The starting design was a nanobody of 125 residues, posed against UPF0235 protein CH330_01790, a small bacterial protein whose sequence here may be a single domain. Everything I'll describe, poses and verdicts alike, is a structure prediction model's reading of the interface; none of it was measured at the bench.

The target's sequence: MRLRITVQPGSKKEEIIKQADGTLHVRVKAPARENKANEAVIRIVARFLEIPKSSVHIKAGLHSRRKLLEISEKFP
The starting nanobody: QVQLQESGGGLVQPGGSLRLSCAASGFTISDYTMGWFRQAPGKEREFVAASKVRFGFTNYADSVKGRFTISTDNAKNTVYLQMNSLNSGDTAVYYCAAARVGVGGLRDADRVDYWGQGTQVTVSS

Modelled complex:
């Protein structure tokens, strides 16, 4: 499964919002530094889908607020 | 006042099908993760299926993947469980469950906000 997302770093709270175009807007508390925000995105999306963090991969947009995630099918 | 009312249970032969319904009142299912659990005699209540209704994400217990399908009708505020290829291991009381959607999920029964009363499904020859 693939998910298109936009990321807002430095947020007051963690949340996931469905946008009108069907993409997910992911707010993270972590600062805009790439490795911190990306780690938080993986953790938040994994918790949201109730799957292991190892099942969530950033397939594109490592350096961008617009990312493509791939979710592996190895969760319960 | 919140209420979840299950229906559609009954007696069915192995290989048969049933569709369970869960009519919700007192809240809008679109704001919730809706799901189904089941409990066989002498066993713990176990997760069957869930849908994050607004997002359209579904997940299933391994034992029911490919056989069961969760779906919703938002206009009727109702959640369904289509159960196909039933076997004796599916015999249980089936409970509708709801949890307000957030970052977490439904798989932990201790975090369910609302439970239905249950509907019996019996698979026998």
């Amino acid at each position: 499964m693939r998910l298109r997302i936009t990321v807002q770093p430095g947020s007051k709270k963690e949340e996931i919002i469905k946008q009108a175009d069907g993409t997910l807007h992911v707010r993270v508390k972590a600062p805009a530094r790439e490795n911190k925000a990306n780690e938080a995105v993986i953790r938040i999306v994994a918790r949201f889908l109730e799957i292991p963090k190892s099942s969530v991969h950033i397939k594109a947009g490592l350096h961008s607020r617009r990312k493509l995630l791939e979710i592996s099918e190895k969760f319960p | 006042q919140v209420q979840l009312q299950e229906s559609g249970g009954g007696l069915v032969q192995p290989g048969g099908s049933l569709r369970l319904s869960c009519a919700a009142s007192g809240f809008t299912i679109s704001d919730y993760t809706m799901g189904w659990f089941r409990q066989a005699p002498g066993k713990e209540r176990e997760f069957v299926a869930a849908s994050k209704v607004r997002f359209g994400f579904t997940n299933y217990a391994d034992s029911v993947k490919g056989r069961f399908t969760i779906s919703t009708d938002n206009a009727k505020n109702t959640v369904y469980l289509q159960m196909n290829s039933l076997n004796s291991g599916d015999t249980a009381v089936y409970y509708c469950a709801a949890a307000r959607v957030g970052v977490g999920g439904l798989r932990d029964a201790d975090r369910v906000d609302y439970w239905g009363q249950g509907t019996q499904v019996t698979v026998s020859s």

Numbering simply runs along each chain, so these are not standard antibody numbers. The nanobody sat on the target with its second and third binding loops, CDR2 and CDR3. In CDR2, F55 and F57 lay on a greasy patch made of the target's M1, L3, I16, L24, F48 and L49, together with the aliphatic part of its K18. K52 lay against the target's F48 and its side chain hydrogen-bonded to the backbone there, while the backbone of R54 bonded to K18. In CDR3, V103 touched the target's E14 and R47 and paired backbone to backbone with F48. The backbones of L106 and R107 both bonded to the target's E50, and R107 also rested its side chain there. That was our first baseline.

The first variant carried N59D + L106I + R107G, and honestly, it looked like a step backward in predicted binding. N59 had sat lightly by the target's L49 and E50, next to the L106 and R107 contacts. With the three substitutions in, the model could no longer place the binder with confidence. A likely reason is charge: N59D brought a negative group towards E50 while R107G removed a positive one. The three came together, so the blame can't be divided. The baseline stayed put.

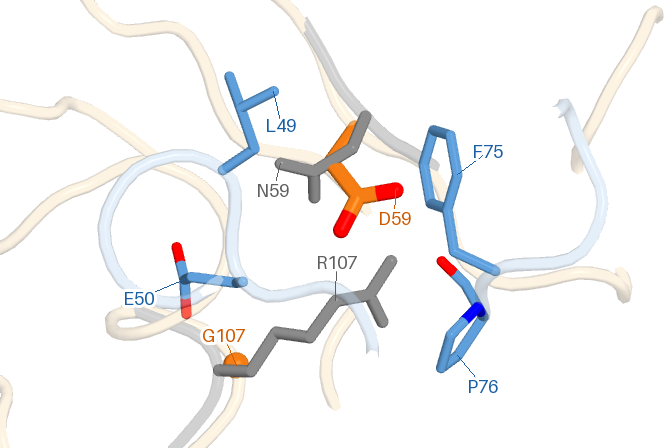
N59D and R107G near the target's L49, E50, F75 and P76, with the old side chains in gray, the new ones in orange and the target's residues in blue. These views use one predicted model apiece and draw its polar contacts as dashes; the discussion ignores those that don't recur across predictions.

Next, V101T + G102L + V103S, also in CDR3. Swapping these in was predicted to leave a weaker binder of the target. V101 and G102 had only grazed the target's F48, whereas V103 had the fuller contacts with E14, R47 and F48. None of these could be placed reliably afterwards. Perhaps leucine was too bulky where glycine had offered no side chain at all, though the trio can't be separated. The baseline was still the starting design.

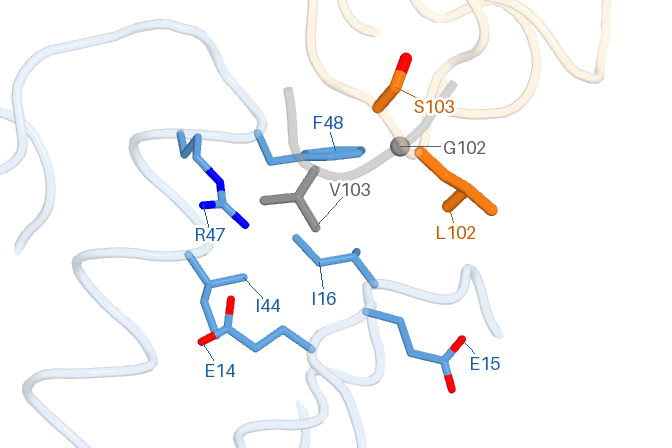
G102L and V103S near the target's E14, E15, I16, I44, R47 and F48.

Then CDR2, with K52V + R54A + F55I. The binder with these three outbound the running best, by prediction, and became the new baseline. V52 still packed against the target's F48, without the lysine's hydrogen bond. A54 rested on K18, and I55 covered M1, L3 and L24. The whole pose shifted: the binder's D31 formed a salt bridge with K18, V101 settled on K18 and F48, and F57 now lay on M1, L49 and I51. One plausible gain is that R54A took a positive charge away from the target's positive K18, but the three substitutions were never separated.

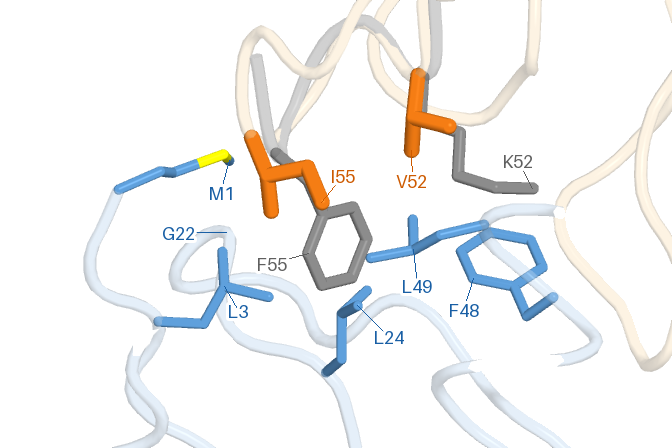
K52V and F55I near the target's M1, L3, G22, L24, F48 and L49.

On that new baseline came S30Y + G102W + G105H. Honestly, this variant looked like a large step backward in the predictions. S30 had been close to the target's K18, G102 to I16 and F48, and G105 to R47, F48 and E50, all lightly. The confident placement was gone. Three bigger side chains in tight spots may simply have been too much, and we can't say which mattered most. The baseline was unchanged.

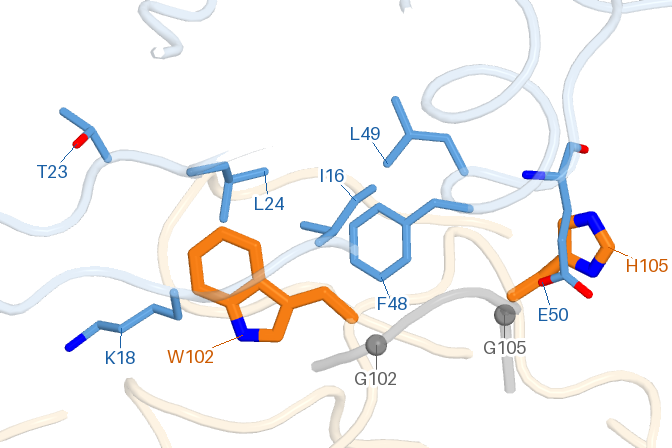
G102W and G105H near the target's I16, K18, T23, L24, F48, L49 and E50.

L106V came next, on its own. Swapping it in was predicted to leave a far weaker binder. L106 had held the target's E50 through its backbone, which valine also has, yet the model lost its grip on the pose. The contacts don't explain so large a drop from so mild a change. We kept the baseline, and the puzzle.

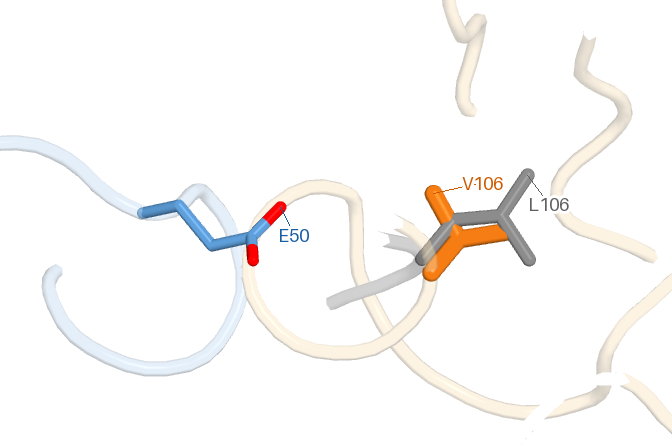
L106V near the target's E50.

After that, S30Y + V101A + G102I. The binder with this set far underperformed the running best, as modelled. V101 had been packing on the target's K18 and F48, and alanine offers less surface for that, which may have contributed. But S30Y and a bulky residue at 102 were there too, so the cause stays shared. No trustworthy pose came back, and the baseline held.

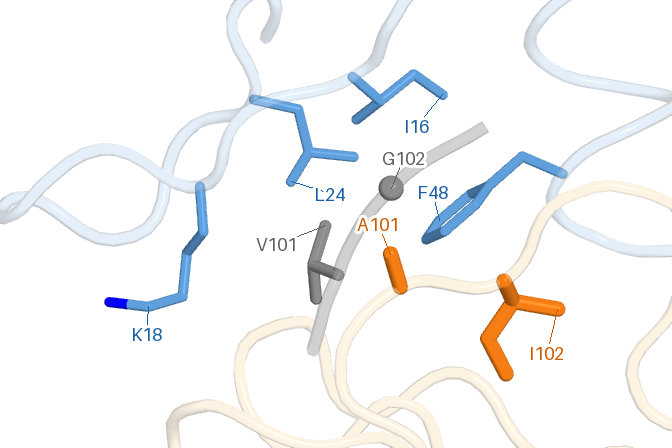
V101A and G102I near the target's I16, K18, L24 and F48.

The next variant was V103P + D110E + R111K. Honestly, it looked like a big step backward in predicted binding. In the shifted pose, none of these three positions had a steady contact with the target, so the contacts don't account for the loss. D110E and R111K kept their charges, which makes V103P the largest chemical change of the three, but nothing here isolates it. The baseline carried on.

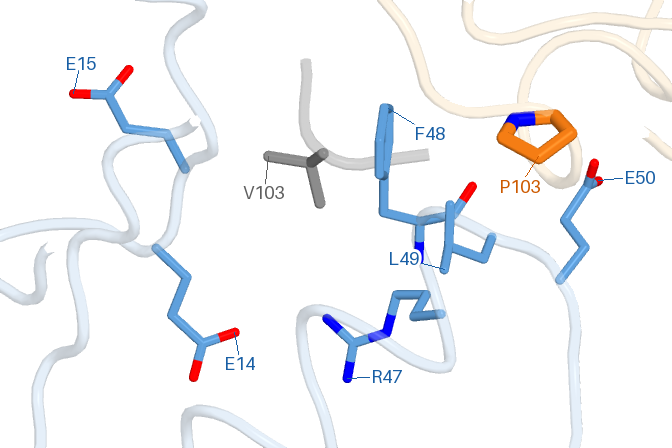
V103P near the target's E14, E15, R47, F48, L49 and E50.

Then T33R + A54R + L106M. Swapping in this trio was predicted to leave a much weaker binder. T33 had been near the target's F48, and A54 lay on K18. A54R returned an arginine to that spot, and positive beside positive is a reasonable suspect, though with three substitutions it is only a suspect. The pose became unreliable, and the baseline stayed.

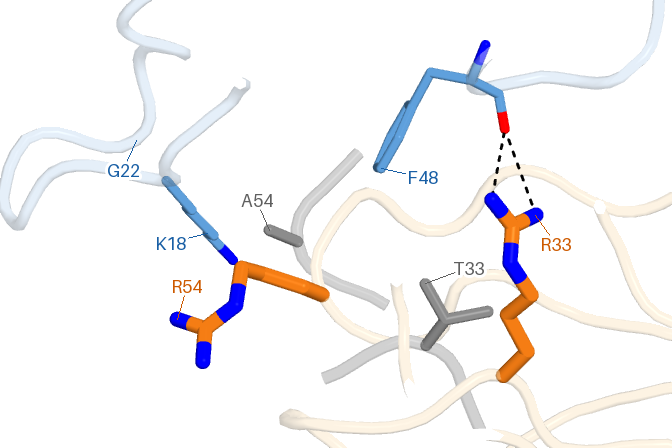
T33R and A54R near the target's K18, G22 and F48.

A99V + L106V followed. The binder with this pair fell far short of the running best, on the model's account. A99 had no steady contact with the target, and L106 had its backbone bond to E50. Neither fact explains the outcome, but L106V had already done badly by itself, and A99V didn't rescue it. There was no change to the baseline.

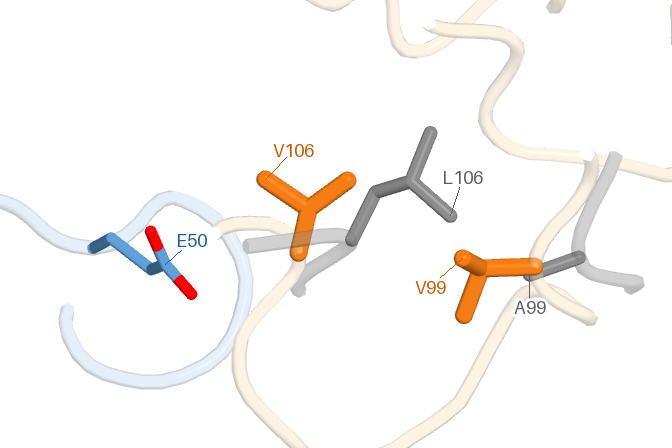
A99V and L106V near the target's E50.

R100K + L106V was another pair built around the same valine. Honestly, this one looked like a large step backward too, again by prediction. R100 had no steady target contact, and lysine keeps its positive charge, so the contacts offer no reason beyond what L106V had already shown. The baseline remained the CDR2 triple.

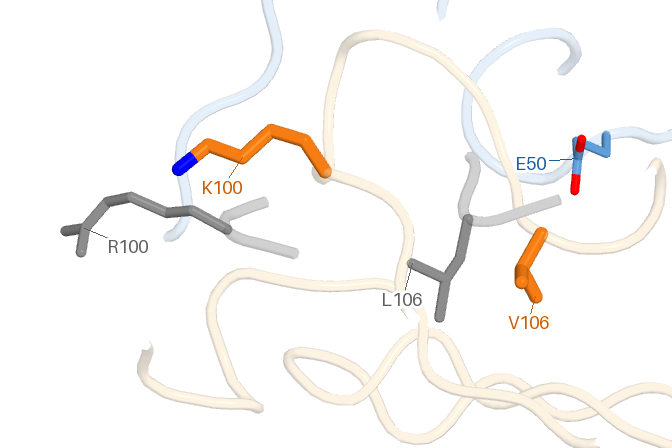
R100K and L106V near the target's E50.

Next, L106V + V112Y. Swapping in both was predicted to leave a stronger binder, and this became the new baseline. V106 kept the backbone bond to the target's E50, added a backbone pairing with F48, and packed on F48 and L49. Nearby, the side chain of N59 now bonded to the backbone of E50. Y112 itself had no steady contact with the target. Since L106V had failed alone, tyrosine's larger, aromatic side chain may have supported the loop from within the binder. V112Y was never tried alone, so the credit belongs to the pair.

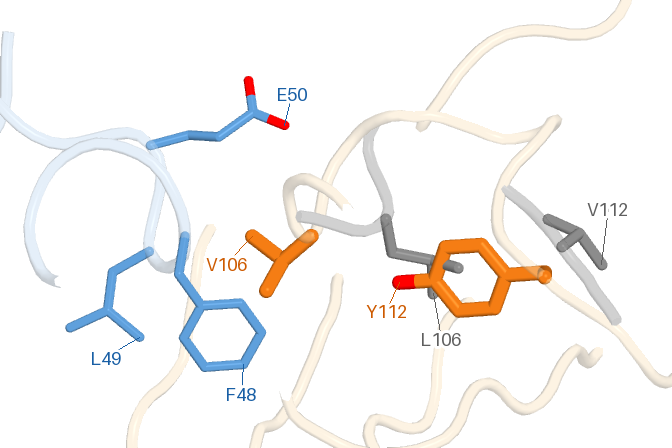
L106V and V112Y near the target's F48, L49 and E50.

With that in place, R107W came alone. The binder with it far underperformed the running best in the model's view. R107 had bonded to the target's E50 through its backbone and laid its side chain against the same residue. Tryptophan is large and has no positive charge to set beside that glutamate, which probably hurt. The pose was no longer dependable, and the baseline stood.

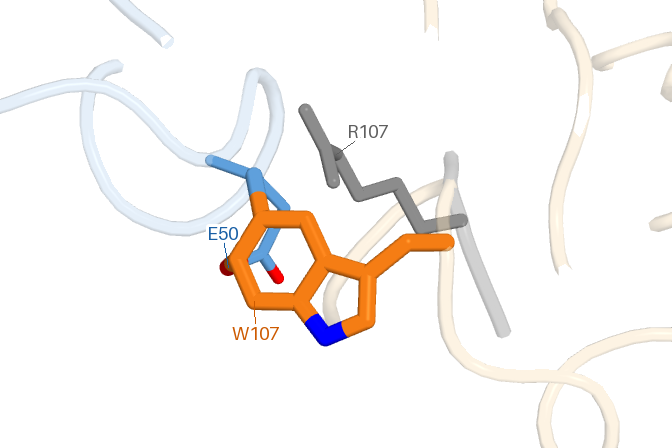
R107W near the target's E50.

Then D31Q + G105S + R107F. Honestly, this variant looked like a major step backward, as predicted. D31 had its salt bridge with the target's K18, and R107 its place against E50. Glutamine and phenylalanine carry no charge, so both favorable charge pairings were lost together, a likely reason for the drop. G105S came along as well, and its share is unknown. The baseline didn't move.

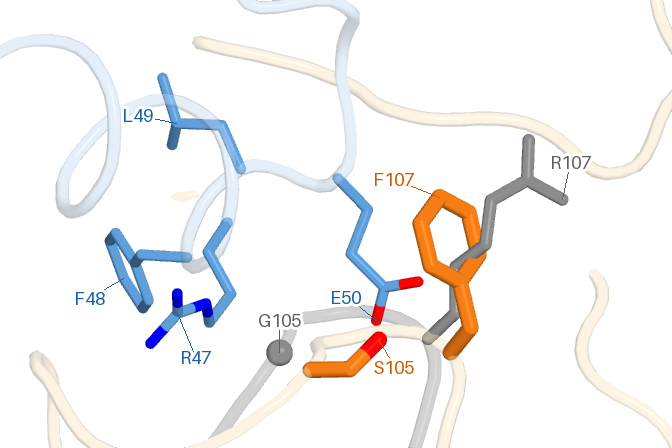
G105S and R107F near the target's R47, F48, L49 and E50.

S30D + F57E + G105F was next. Swapping these in was predicted to leave a far weaker binder. F57 had been packing on the target's M1, L49 and I51, and a charged glutamate suits such a greasy surface badly. That is the easiest suspect, but S30D and G105F changed at the same time. Confidence in the pose disappeared, and the baseline stayed.

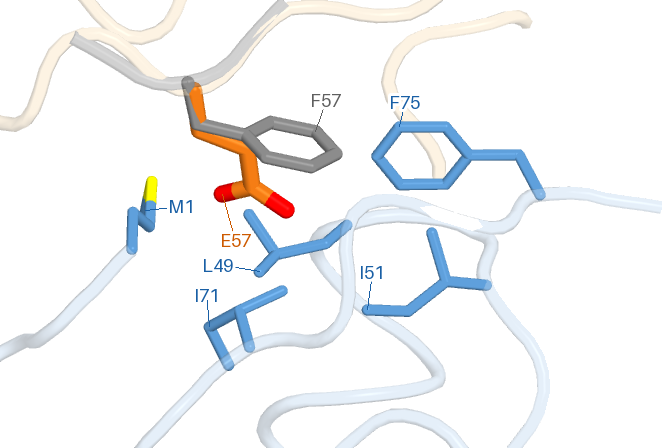
F57E near the target's M1, L49, I51, I71 and F75.

F57L tested the same position alone. The binder with it was far behind the running best, by prediction. Leucine is still greasy, so polarity can't be the whole story here; what it lacks is phenylalanine's size and aromatic ring, and the patch of M1, L49 and I51 may need that. The baseline was kept.

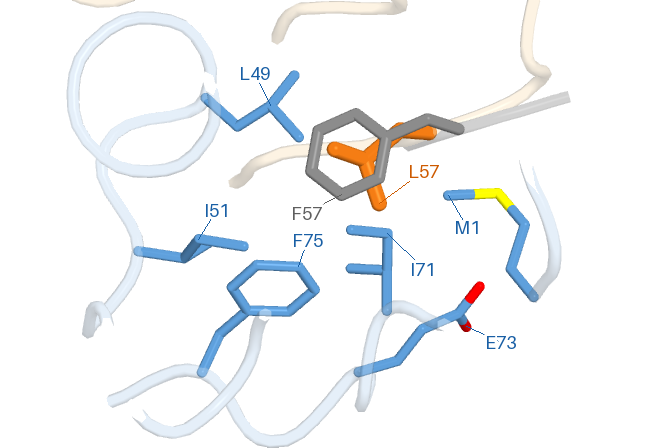
F57L near the target's M1, L49, I51, I71, E73 and F75.

A99V then returned, this time alone on a baseline that already had V106 and Y112. Honestly, it looked like a large improvement in predicted binding, and it became the new baseline. Neither the alanine nor the valine had a steady contact with the target, so the contacts don't explain the gain. Valine's extra bulk may have helped the binder hold its own shape. Earlier, without Y112, A99V and L106V together had failed, so the setting seems to matter.

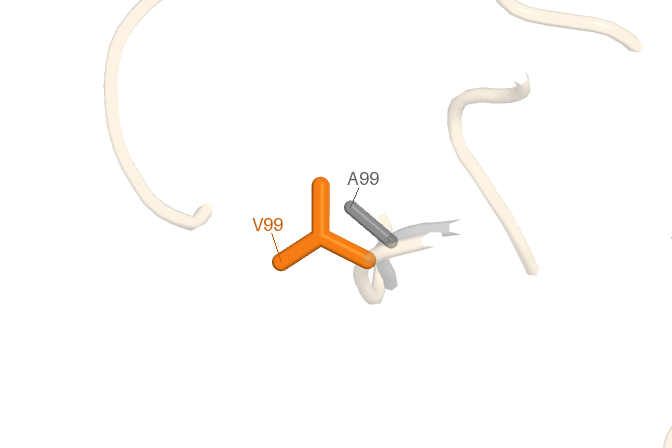
A99V, with no target residue close enough to be drawn.

Next came V101I + D108E. Swapping them in was predicted to leave an equally good binder. I101 packed on the target's K18 and F48 just as V101 had, which fits one greasy side chain replacing another. E108 put a negative charge near the target's negative E50, with no visible net cost. With nothing gained, the baseline stayed as it was.

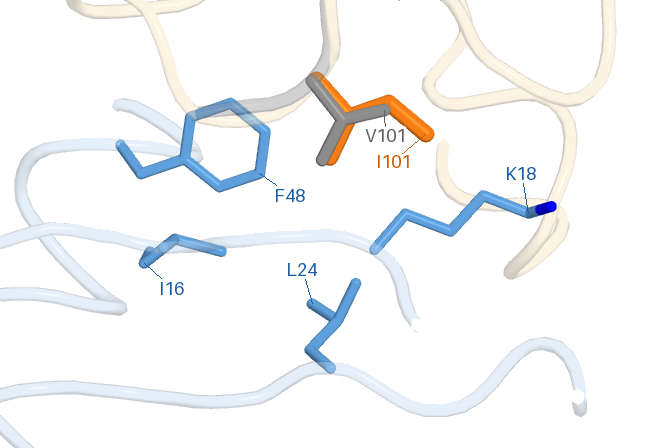
V101I near the target's I16, K18, L24 and F48.

Then N59Q + G102P + G105Q. The binder with these three far underperformed the running best, according to the model. N59's side chain had been bonding to the backbone of the target's L49 and E50. Glutamine has the same polar group on a longer chain, so length may have been the trouble, but both glycines had changed as well. The pose was lost, and the baseline held.

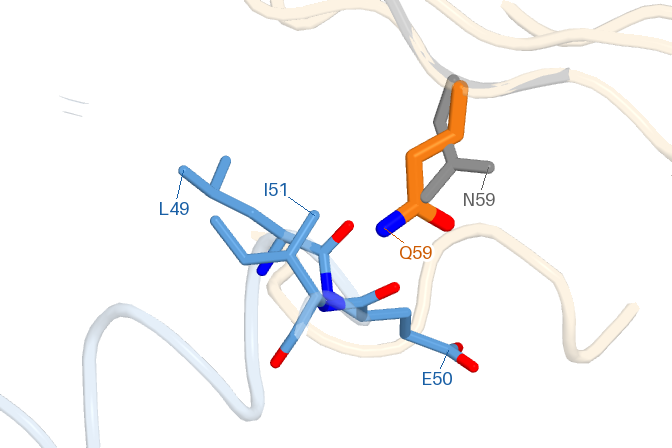
N59Q near the target's L49, E50 and I51.

Last, F57M, alone. Honestly, it looked like a large step backward in predicted binding. Methionine is greasy and flexible but not aromatic, and in place of F57 against M1, L49 and I51 it left no confident pose. Alongside F57L, that suggests the ring itself matters here. The baseline survived.

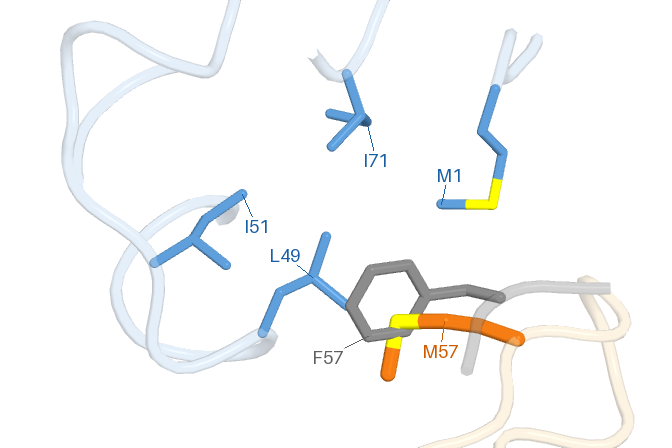
F57M near the target's M1, L49, I51 and I71.

So the overall best was the A99V variant, which carried six substitutions from the start: K52V, R54A, F55I, A99V, L106V and V112Y. It was predicted to be a far stronger binder than the starting design, with a confident interface.

The final sequence: QVQLQESGGGLVQPGGSLRLSCAASGFTISDYTMGWFRQAPGKEREFVAASVVAIGFTNYADSVKGRFTISTDNAKNTVYLQMNSLNSGDTAVYYCAAVRVGVGGVRDADRYDYWGQGTQVTVSS

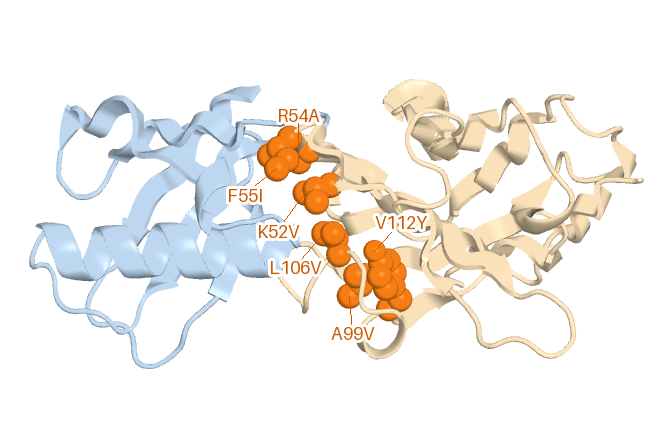
The whole final complex, with the target in pale blue, the binder in pale orange, and the side chains that differ from the start as orange spheres.

What does this target seem to want from a binder? The predictions favor an aromatic ring at 57, over the target's M1, L49 and I51; leucine and methionine each failed there alone. They favor greasy side chains of moderate size at 52, 55 and 101, facing F48 and its neighbors, and at 101 isoleucine did as well as valine. Near the target's K18, they favor a negative charge at 31 and a small residue at 54, rather than an arginine, though those positions only ever changed in company. Near E50, they favor arginine at 107, where tryptophan failed alone, and asparagine at 59, where aspartate and glutamine both appeared only in losing groups.

At 106, valine worked only once tyrosine was at 112, and valine at 99 helped only in that setting. Neither 99 nor 112 touches the target, a reminder to look behind the interface as well as at it. Finally, the predictions advise caution with added bulk at 30, 102 and 105. Every replacement there sat in a losing group, but none was tested alone, so treat that as a warning rather than a rule.